# Side-chain changes in a minibinder against an archaeal DNA topoisomerase I

A tryptophan, flanked along its helix by lysine, alanine and methionine, marked the site addressed by this 91-residue minibinder. The target was DNA topoisomerase I from Candidatus Bathyarchaeota, possibly a single domain of it. All structures and binding outcomes described here were computed, and none was measured.

Target sequence: MKCPICGREVLPGGNFCDRHSAAYRSLLEGFKKWGKAMKIGWREYLKALVDNPNTGQWVKEVARHLAEEKA

Starting binder: MVLVKNLFKIFKVIVEEIENLSKRVRKRLKRVVRKELRKTKKRFKGKKEISLKEAGASYYELYKAMKKEFKSKKDRKEVDILFTEFSPEDQ

Computed backbone of the complex, before any changes:
Amino acid sequence: MKCPICGREVLPGGNFCDRHSAAYRSLLEGFKKWGKAMKIGWREYLKALVDNPNTGQWVKEVARHLAEEKA
Amino acid sequence: MVLVKNLFKIFKVIVEEIENLSKRVRKRLKRVVRKELRKTKKRFKGKKEISLKEAGASYYELYKAMKKEFKSKKDRKEVDILFTEFSPEDQ
């Protein structure tokens, strides 16, 4: 299977390659903080990550990918 | 636009997460959070709402303040545990 973001091999049992899988976990950890505290939804959180110049590049790529998916 | 009081809640969530770190760093990091929270309250005094961009900038300033508190790689890596979404290039 191929990573939907970069086309590299997906980790066994995963949905993304190794780099984007780690980034996805970081993104989820951040949402636990920001979603509860800031009372923002998932899509607003994703936009905030993409717009922040200090967000890690792999996290940005995952955030952009997820924001492009139709809910 | 987000409520300023909710940015203060994120500082409190960070304090809770500090409890999961090595005892060696907890007291100093809690002190940094209190100091930065005070600065943030002054910066946004009189405002009820701020942009999400402003909130994100304050959050990043907290990260930078915590990293400055320690010189050793070991202690600085403890800070990175709290802020996994910032730059994987910093690893």

Each trial altered the best design so far and was compared with it. Changes were carried forward only where stated.

## The tryptophan patch and its borders

Trial 1 changed binder Leu52 to Val and Ala55 to Asp in helix 3. Both original residues lay against target Trp34, and the leucine also met target Ala48. Predicted affinity fell sharply, and the binder could not be placed reliably. A shorter side chain, a carboxylate beside the indole ring, or both may have disrupted this nonpolar patch.

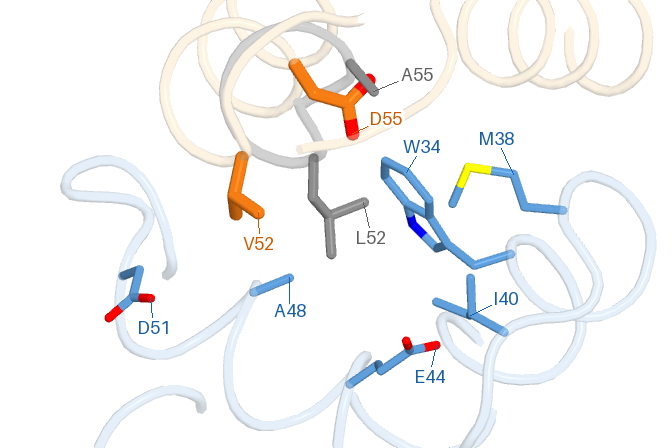
Binder Leu52 to Val and Ala55 to Asp near target Trp34 and Ala48, with old side chains gray, new ones orange and target residues blue. Each close-up shows one of several predicted models, with close polar atoms joined by dashes; the text counts only contacts that most of the models share.

In trial 2, binder Glu17 to Lys replaced the salt-bridge partner of target Lys33, while Glu85 to Phe altered a loop residue whose backbone hydrogen-bonded to that of target Gly56. Predicted affinity fell, leaving the binding geometry uncertain. Repulsion between the lysines was plausible, but could not be separated from the effect of the bulky ring.

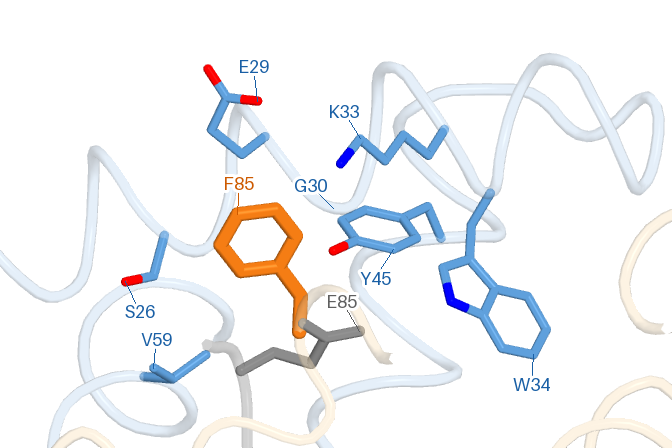
Binder Glu85 to Phe near target Gly30, Lys33, Trp34 and Tyr45.

Trial 3 combined binder Ile14 to Ala, at a contact with target Lys33, and Glu85 to Arg, at the backbone link to target Gly56. A large fall in predicted affinity followed, with no dependable model of the complex. Alanine may have lost contact with the lysine's hydrocarbon stem, and arginine may have been repelled by its charge.

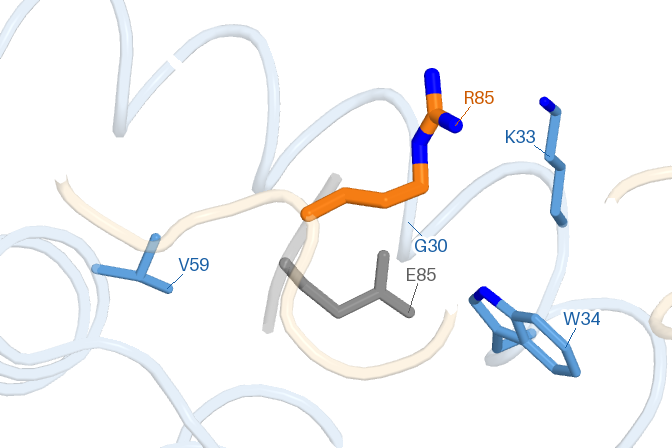
Binder Glu85 to Arg near target Gly30, Lys33 and Trp34.

Binder Val2 to Leu and Leu52 to Ser made up trial 4. The valine had touched target Met38, and the leucine target Trp34 and Ala48. Predicted affinity declined, and the binder's placement was unresolved. Small, polar serine would probably cover this surface poorly, although the other change could have contributed.

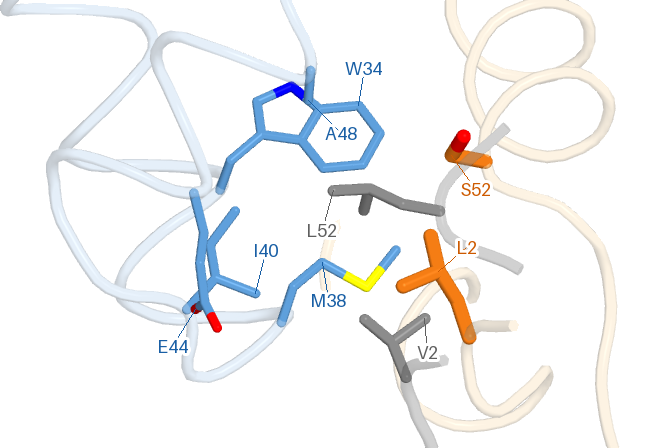
Binder Leu52 to Ser and Val2 to Leu near target Trp34, Met38 and Ala48.

Trial 5 changed binder Val33 to Ala, where there was no persistent target contact, and Leu52 to Glu, beside target Trp34 and Ala48. Predicted affinity dropped steeply, and no trustworthy arrangement emerged. A carboxylate near nonpolar groups and target Glu44 may have been unfavorable, as may a smaller residue within binder helix 2.

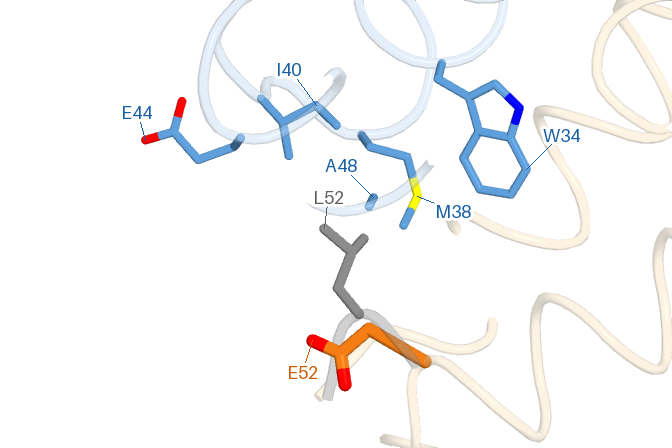
Binder Leu52 to Glu near target Trp34, Glu44 and Ala48.

## Helix 1 and the terminal loop

Trial 6 introduced binder Lys9 to Arg, near the like-charged target Lys39, and Tyr60 to Ala, against target Asn54. Predicted affinity was essentially unchanged. Arginine touched target Ala37 and hydrogen-bonded to its backbone but remained near the positive charge, while alanine still reached target Asn54. The tyrosine ring appeared dispensable, unless the two effects cancelled.

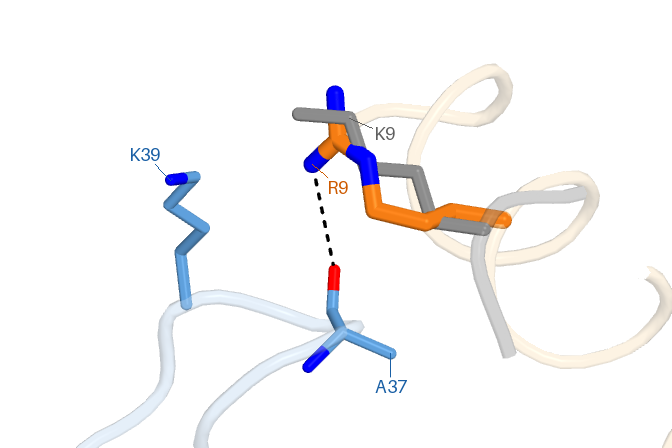
Binder Lys9 to Arg near target Ala37 and Lys39.

In trial 7, binder Ile10 to Leu accompanied Asp90 to Asn. The isoleucine had rested on target Trp34, Ala37 and Met38, whereas the aspartate had no steady partner. Predicted affinity rose greatly, and both changes were carried forward.

Binder Leu10 kept those contacts and added target Lys33. Binder Asn90 hydrogen-bonded to target Ser26, paired its backbone with target Gln57 and Trp58, and touched target Val59. A salt bridge formed between binder Glu16 and target Lys36 as that between binder Glu17 and target Lys33 disappeared. Leucine's different branching may have improved the fit, and removing a charge may have let the loop settle; neither change was tested alone.

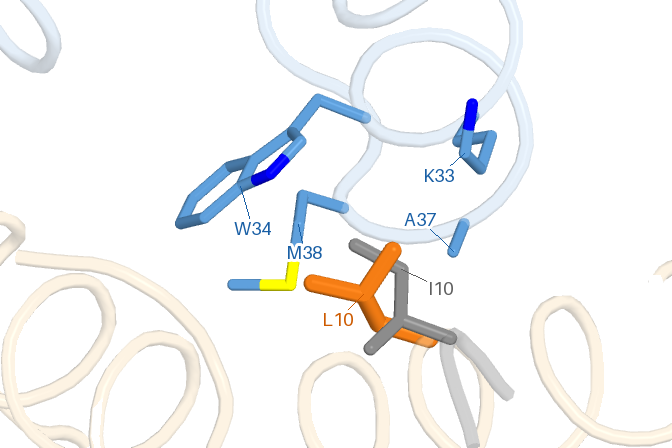
Binder Ile10 to Leu near target Lys33, Trp34, Ala37 and Met38.

Trial 8 changed binder Ile14 to Phe, against target Lys33, and Ala57 to Ile, which lacked a regular target contact. Predicted affinity fell substantially. Phenylalanine still met the lysine and isoleucine found no partner, while the salt bridge to target Lys36 was lost. These contacts explained little, though the larger side chains might have crowded the binder's helices.

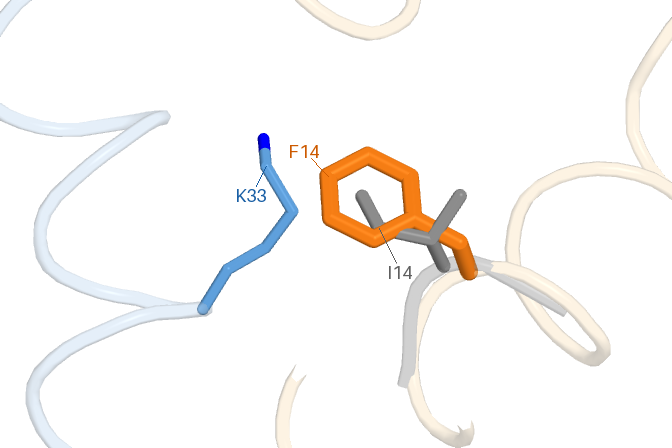
Binder Ile14 to Phe beside target Lys33.

Trial 9 paired binder Lys9 to Thr, by then touching target Ala37, with Phe86 to Asp, whose ring had covered target Asn54 and Thr55. The result was a steep fall in predicted affinity. Threonine kept its contact, but aspartate hydrogen-bonded to target Ser26 instead. Binder Asn90 lost its bond to that serine, and binder Glu85 its backbone bond to target Gly56, suggesting that the loop had been displaced.

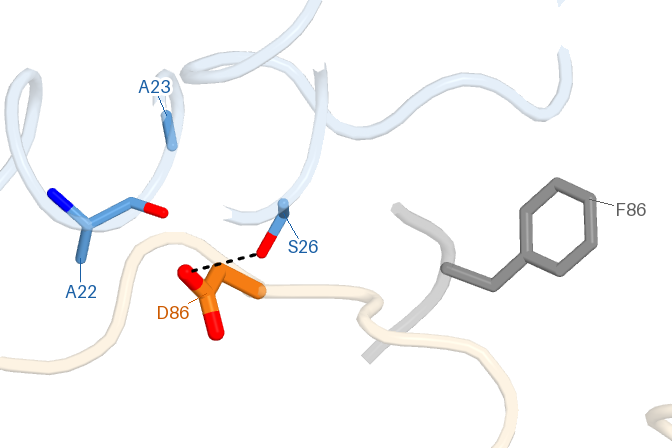
Binder Phe86 to Asp near target Ala22, Ala23 and Ser26, with the old binder overlaid on the new pose.

Binder Leu82 to Asp and Glu85 to His were tested in trial 10. The leucine had grazed target Lys33, while the glutamate touched target Leu49 and paired its backbone with target Gly56. Predicted affinity fell heavily. Aspartate only brushed target Ser26, and histidine target Trp34, while binder Phe86 left target Asn54. Weaker anchoring of the loop was a likely cause.

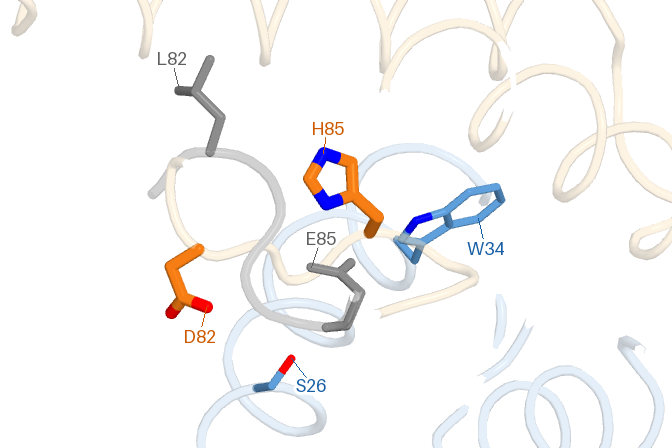
Binder Glu85 to His and Leu82 to Asp near target Ser26 and Trp34, with the old binder overlaid on the new pose.

## Helix 3 and the central contacts

Trial 11 changed binder Gly56 to Met and Thr84 to Pro. The glycine had scarcely reached target Trp34 and Asn52, and the threonine lay against target Ser26. Predicted affinity rose, making this the best design so far, and both changes were kept.

Methionine nestled among target Trp34, Ala48, Leu49 and Asn52, while proline retained the serine contact. Binder Glu17 regained its salt bridge to target Lys33, which also hydrogen-bonded to the backbone of binder Leu82, and binder Glu85 bonded to target Tyr45. The flexible methionine probably filled space left by glycine, although proline may also have helped by stiffening the loop.

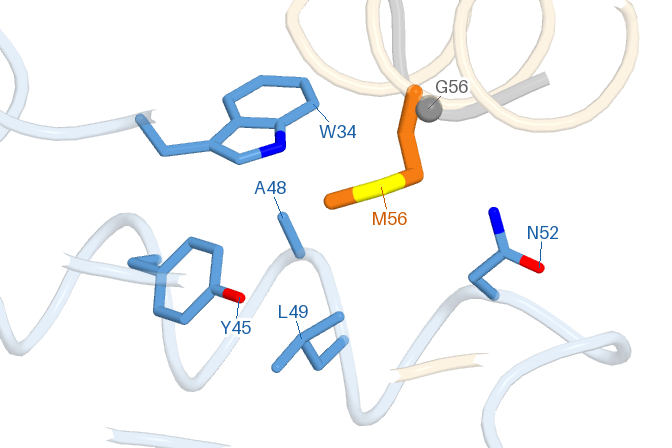
Binder Gly56 to Met among target Trp34, Ala48, Leu49 and Asn52.

In trial 12, binder Tyr60 to Phe joined Phe86 to Leu. Both original rings had contacted target Asn54, and the latter also target Thr55. Predicted affinity decreased. Binder Phe60 preserved its contact, but Leu86 only skimmed target Asn54, Thr55 and Gly56. A broad aromatic face may suit this target loop better than a branched chain.

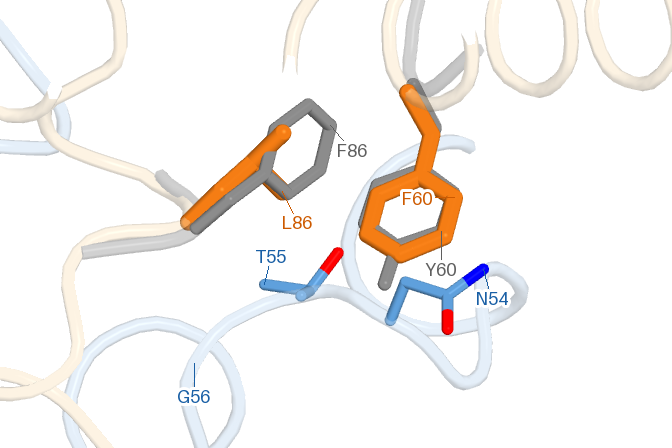
Binder Phe86 to Leu and Tyr60 to Phe near target Asn54, Thr55 and Gly56.

Trial 13 changed binder Leu10 to Phe, amid target Lys33, Trp34, Ala37 and Met38, and Leu82 to Glu, whose backbone bonded to target Lys33. Predicted affinity fell sharply, although both positions kept their contacts and glutamate added a salt bridge to the lysine. Binder Val13, Ile14 and Glu17 no longer lay snugly against that lysine, so the larger ring or the new charge pair may have disturbed the packing around it.

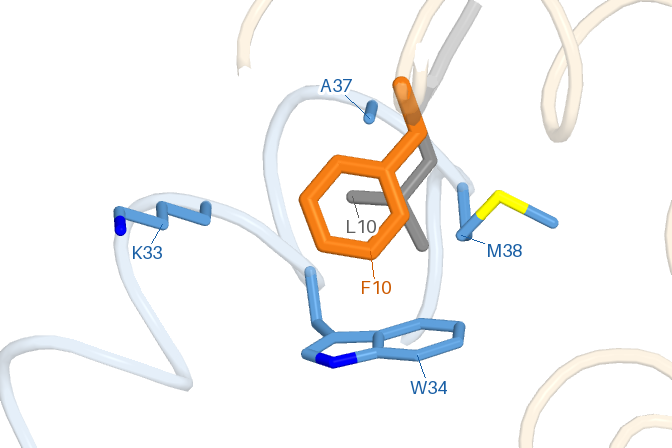
Binder Leu10 to Phe near target Lys33, Trp34, Ala37 and Met38.

Trial 14 combined binder Met56 to Phe with Leu82 to Tyr. The methionine had touched target Trp34, Ala48, Leu49 and Asn52, and the leucine's backbone had bonded to target Lys33. There was a large fall in predicted affinity. All these contacts persisted, and phenylalanine added target Tyr45, so lost contacts offered no explanation. One or both rigid rings may have fitted poorly.

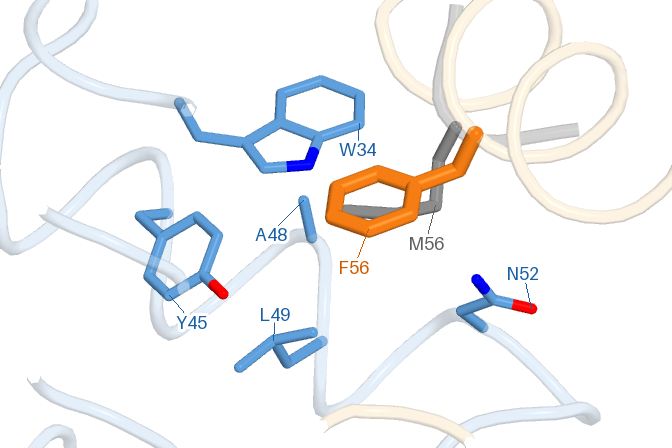
Binder Met56 to Phe among target Trp34, Tyr45, Ala48 and Leu49.

## The polar rim and the binder's tail

Trial 15 made binder Glu17 to Val, at the salt bridge to target Lys33, and Tyr60 to Thr, against target Asn54. Predicted affinity held roughly steady. Both new residues touched the same partners, threonine hydrogen-bonded to target Asn52, and binder Tyr59 bonded to target Lys33. The salt bridge was apparently either minor or compensated for.

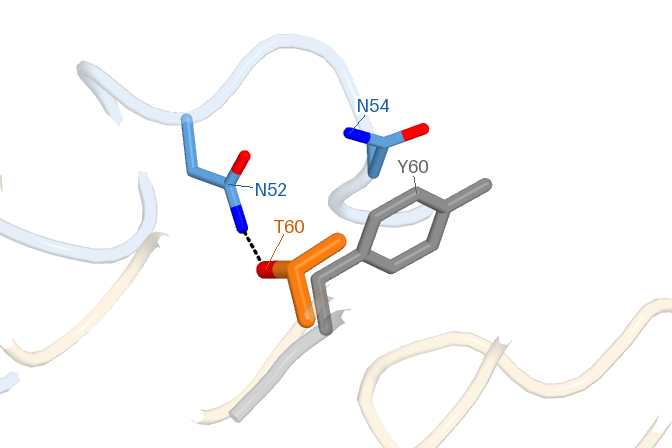
Binder Tyr60 to Thr near target Asn52 and Asn54.

Trial 16 changed binder Lys9 to Glu, beside target Ala37 and Lys39, and Asn90 to His, which had engaged target Ser26, Gln57, Trp58 and Val59. Predicted affinity stayed about level. Glutamate made only glancing contact with target Ala37, while histidine preserved the asparagine's interactions and added target Ala22 and Ala23. Keeping the hydrogen bonds perhaps mattered more than extra contact or relief of charge repulsion.

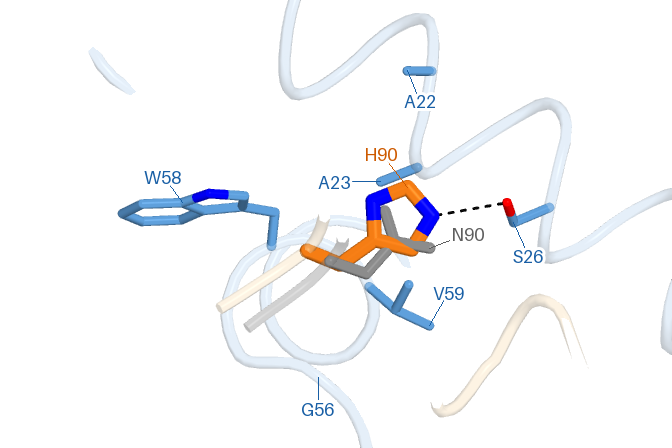
Binder Asn90 to His near target Ala22, Ala23, Ser26 and Val59.

In trial 17, binder Asn90 to Leu altered the same hydrogen-bonding position, and Gln91 to Glu replaced a residue lying loosely along target Asn54 to Trp58. Predicted affinity fell. Leucine merely grazed target Arg19, glutamate had no lasting partner, and binder Phe86 lost target Asn54. Removing a polar side chain, adding a charge, or both probably shifted the tail.

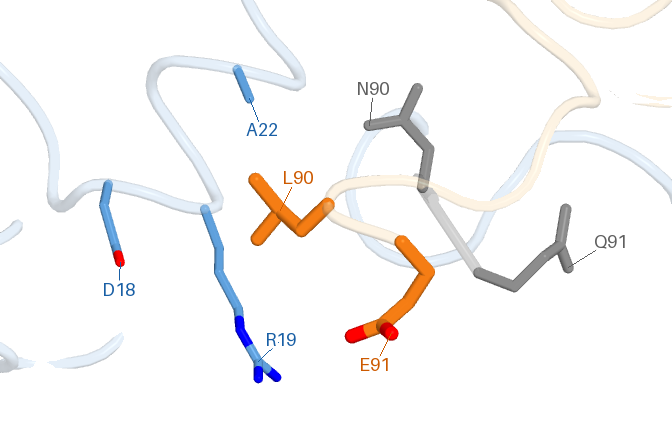
Binder Asn90 to Leu and Gln91 to Glu near target Asp18, Arg19 and Ala22, with the old binder overlaid on the new pose.

## The interface as a whole

The best design overall came from trial 11 and carried Ile10 to Leu, Gly56 to Met, Thr84 to Pro and Asp90 to Asn. Its predicted affinity was far above that of the start, and its interface was modelled with confidence.

Final binder: MVLVKNLFKLFKVIVEEIENLSKRVRKRLKRVVRKELRKTKKRFKGKKEISLKEAMASYYELYKAMKKEFKSKKDRKEVDILFPEFSPENQ

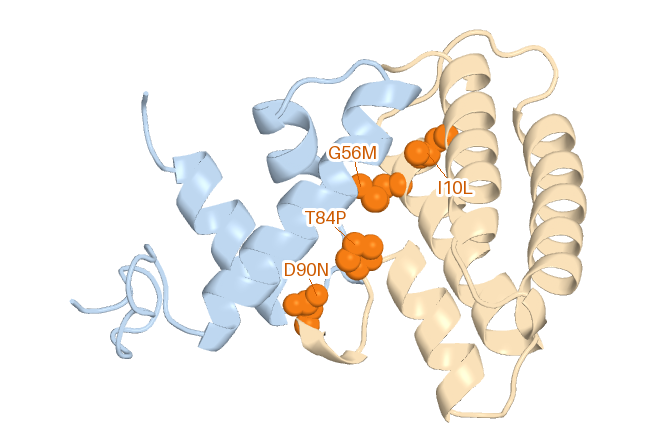
The final complex, with the target pale blue, the binder pale orange and side chains differing from the start as orange spheres.

The predictions favored nonpolar, nonaromatic side chains around target Trp34 and Ala48: leucine at binder positions 10 and 52, alanine at 55 and methionine at 56, with isoleucine at 14 against target Lys33. In the binder's terminal loop, they favored Pro84, Glu85, an aromatic Phe86, and a hydrogen-bonding asparagine or histidine at 90, with backbone pairing to target Gly56, Gln57 and Trp58 intact. Binder positions 9, 17 and 60 appeared more tolerant.

Because changes came in pairs, these preferences remained inferences. With that limit, the predictions favored avoiding aromatic rings at binder positions 10, 14 and 56, shorter or polar residues at 52, acidic residues at 55, 82, 86 and 90, and replacements for Glu85.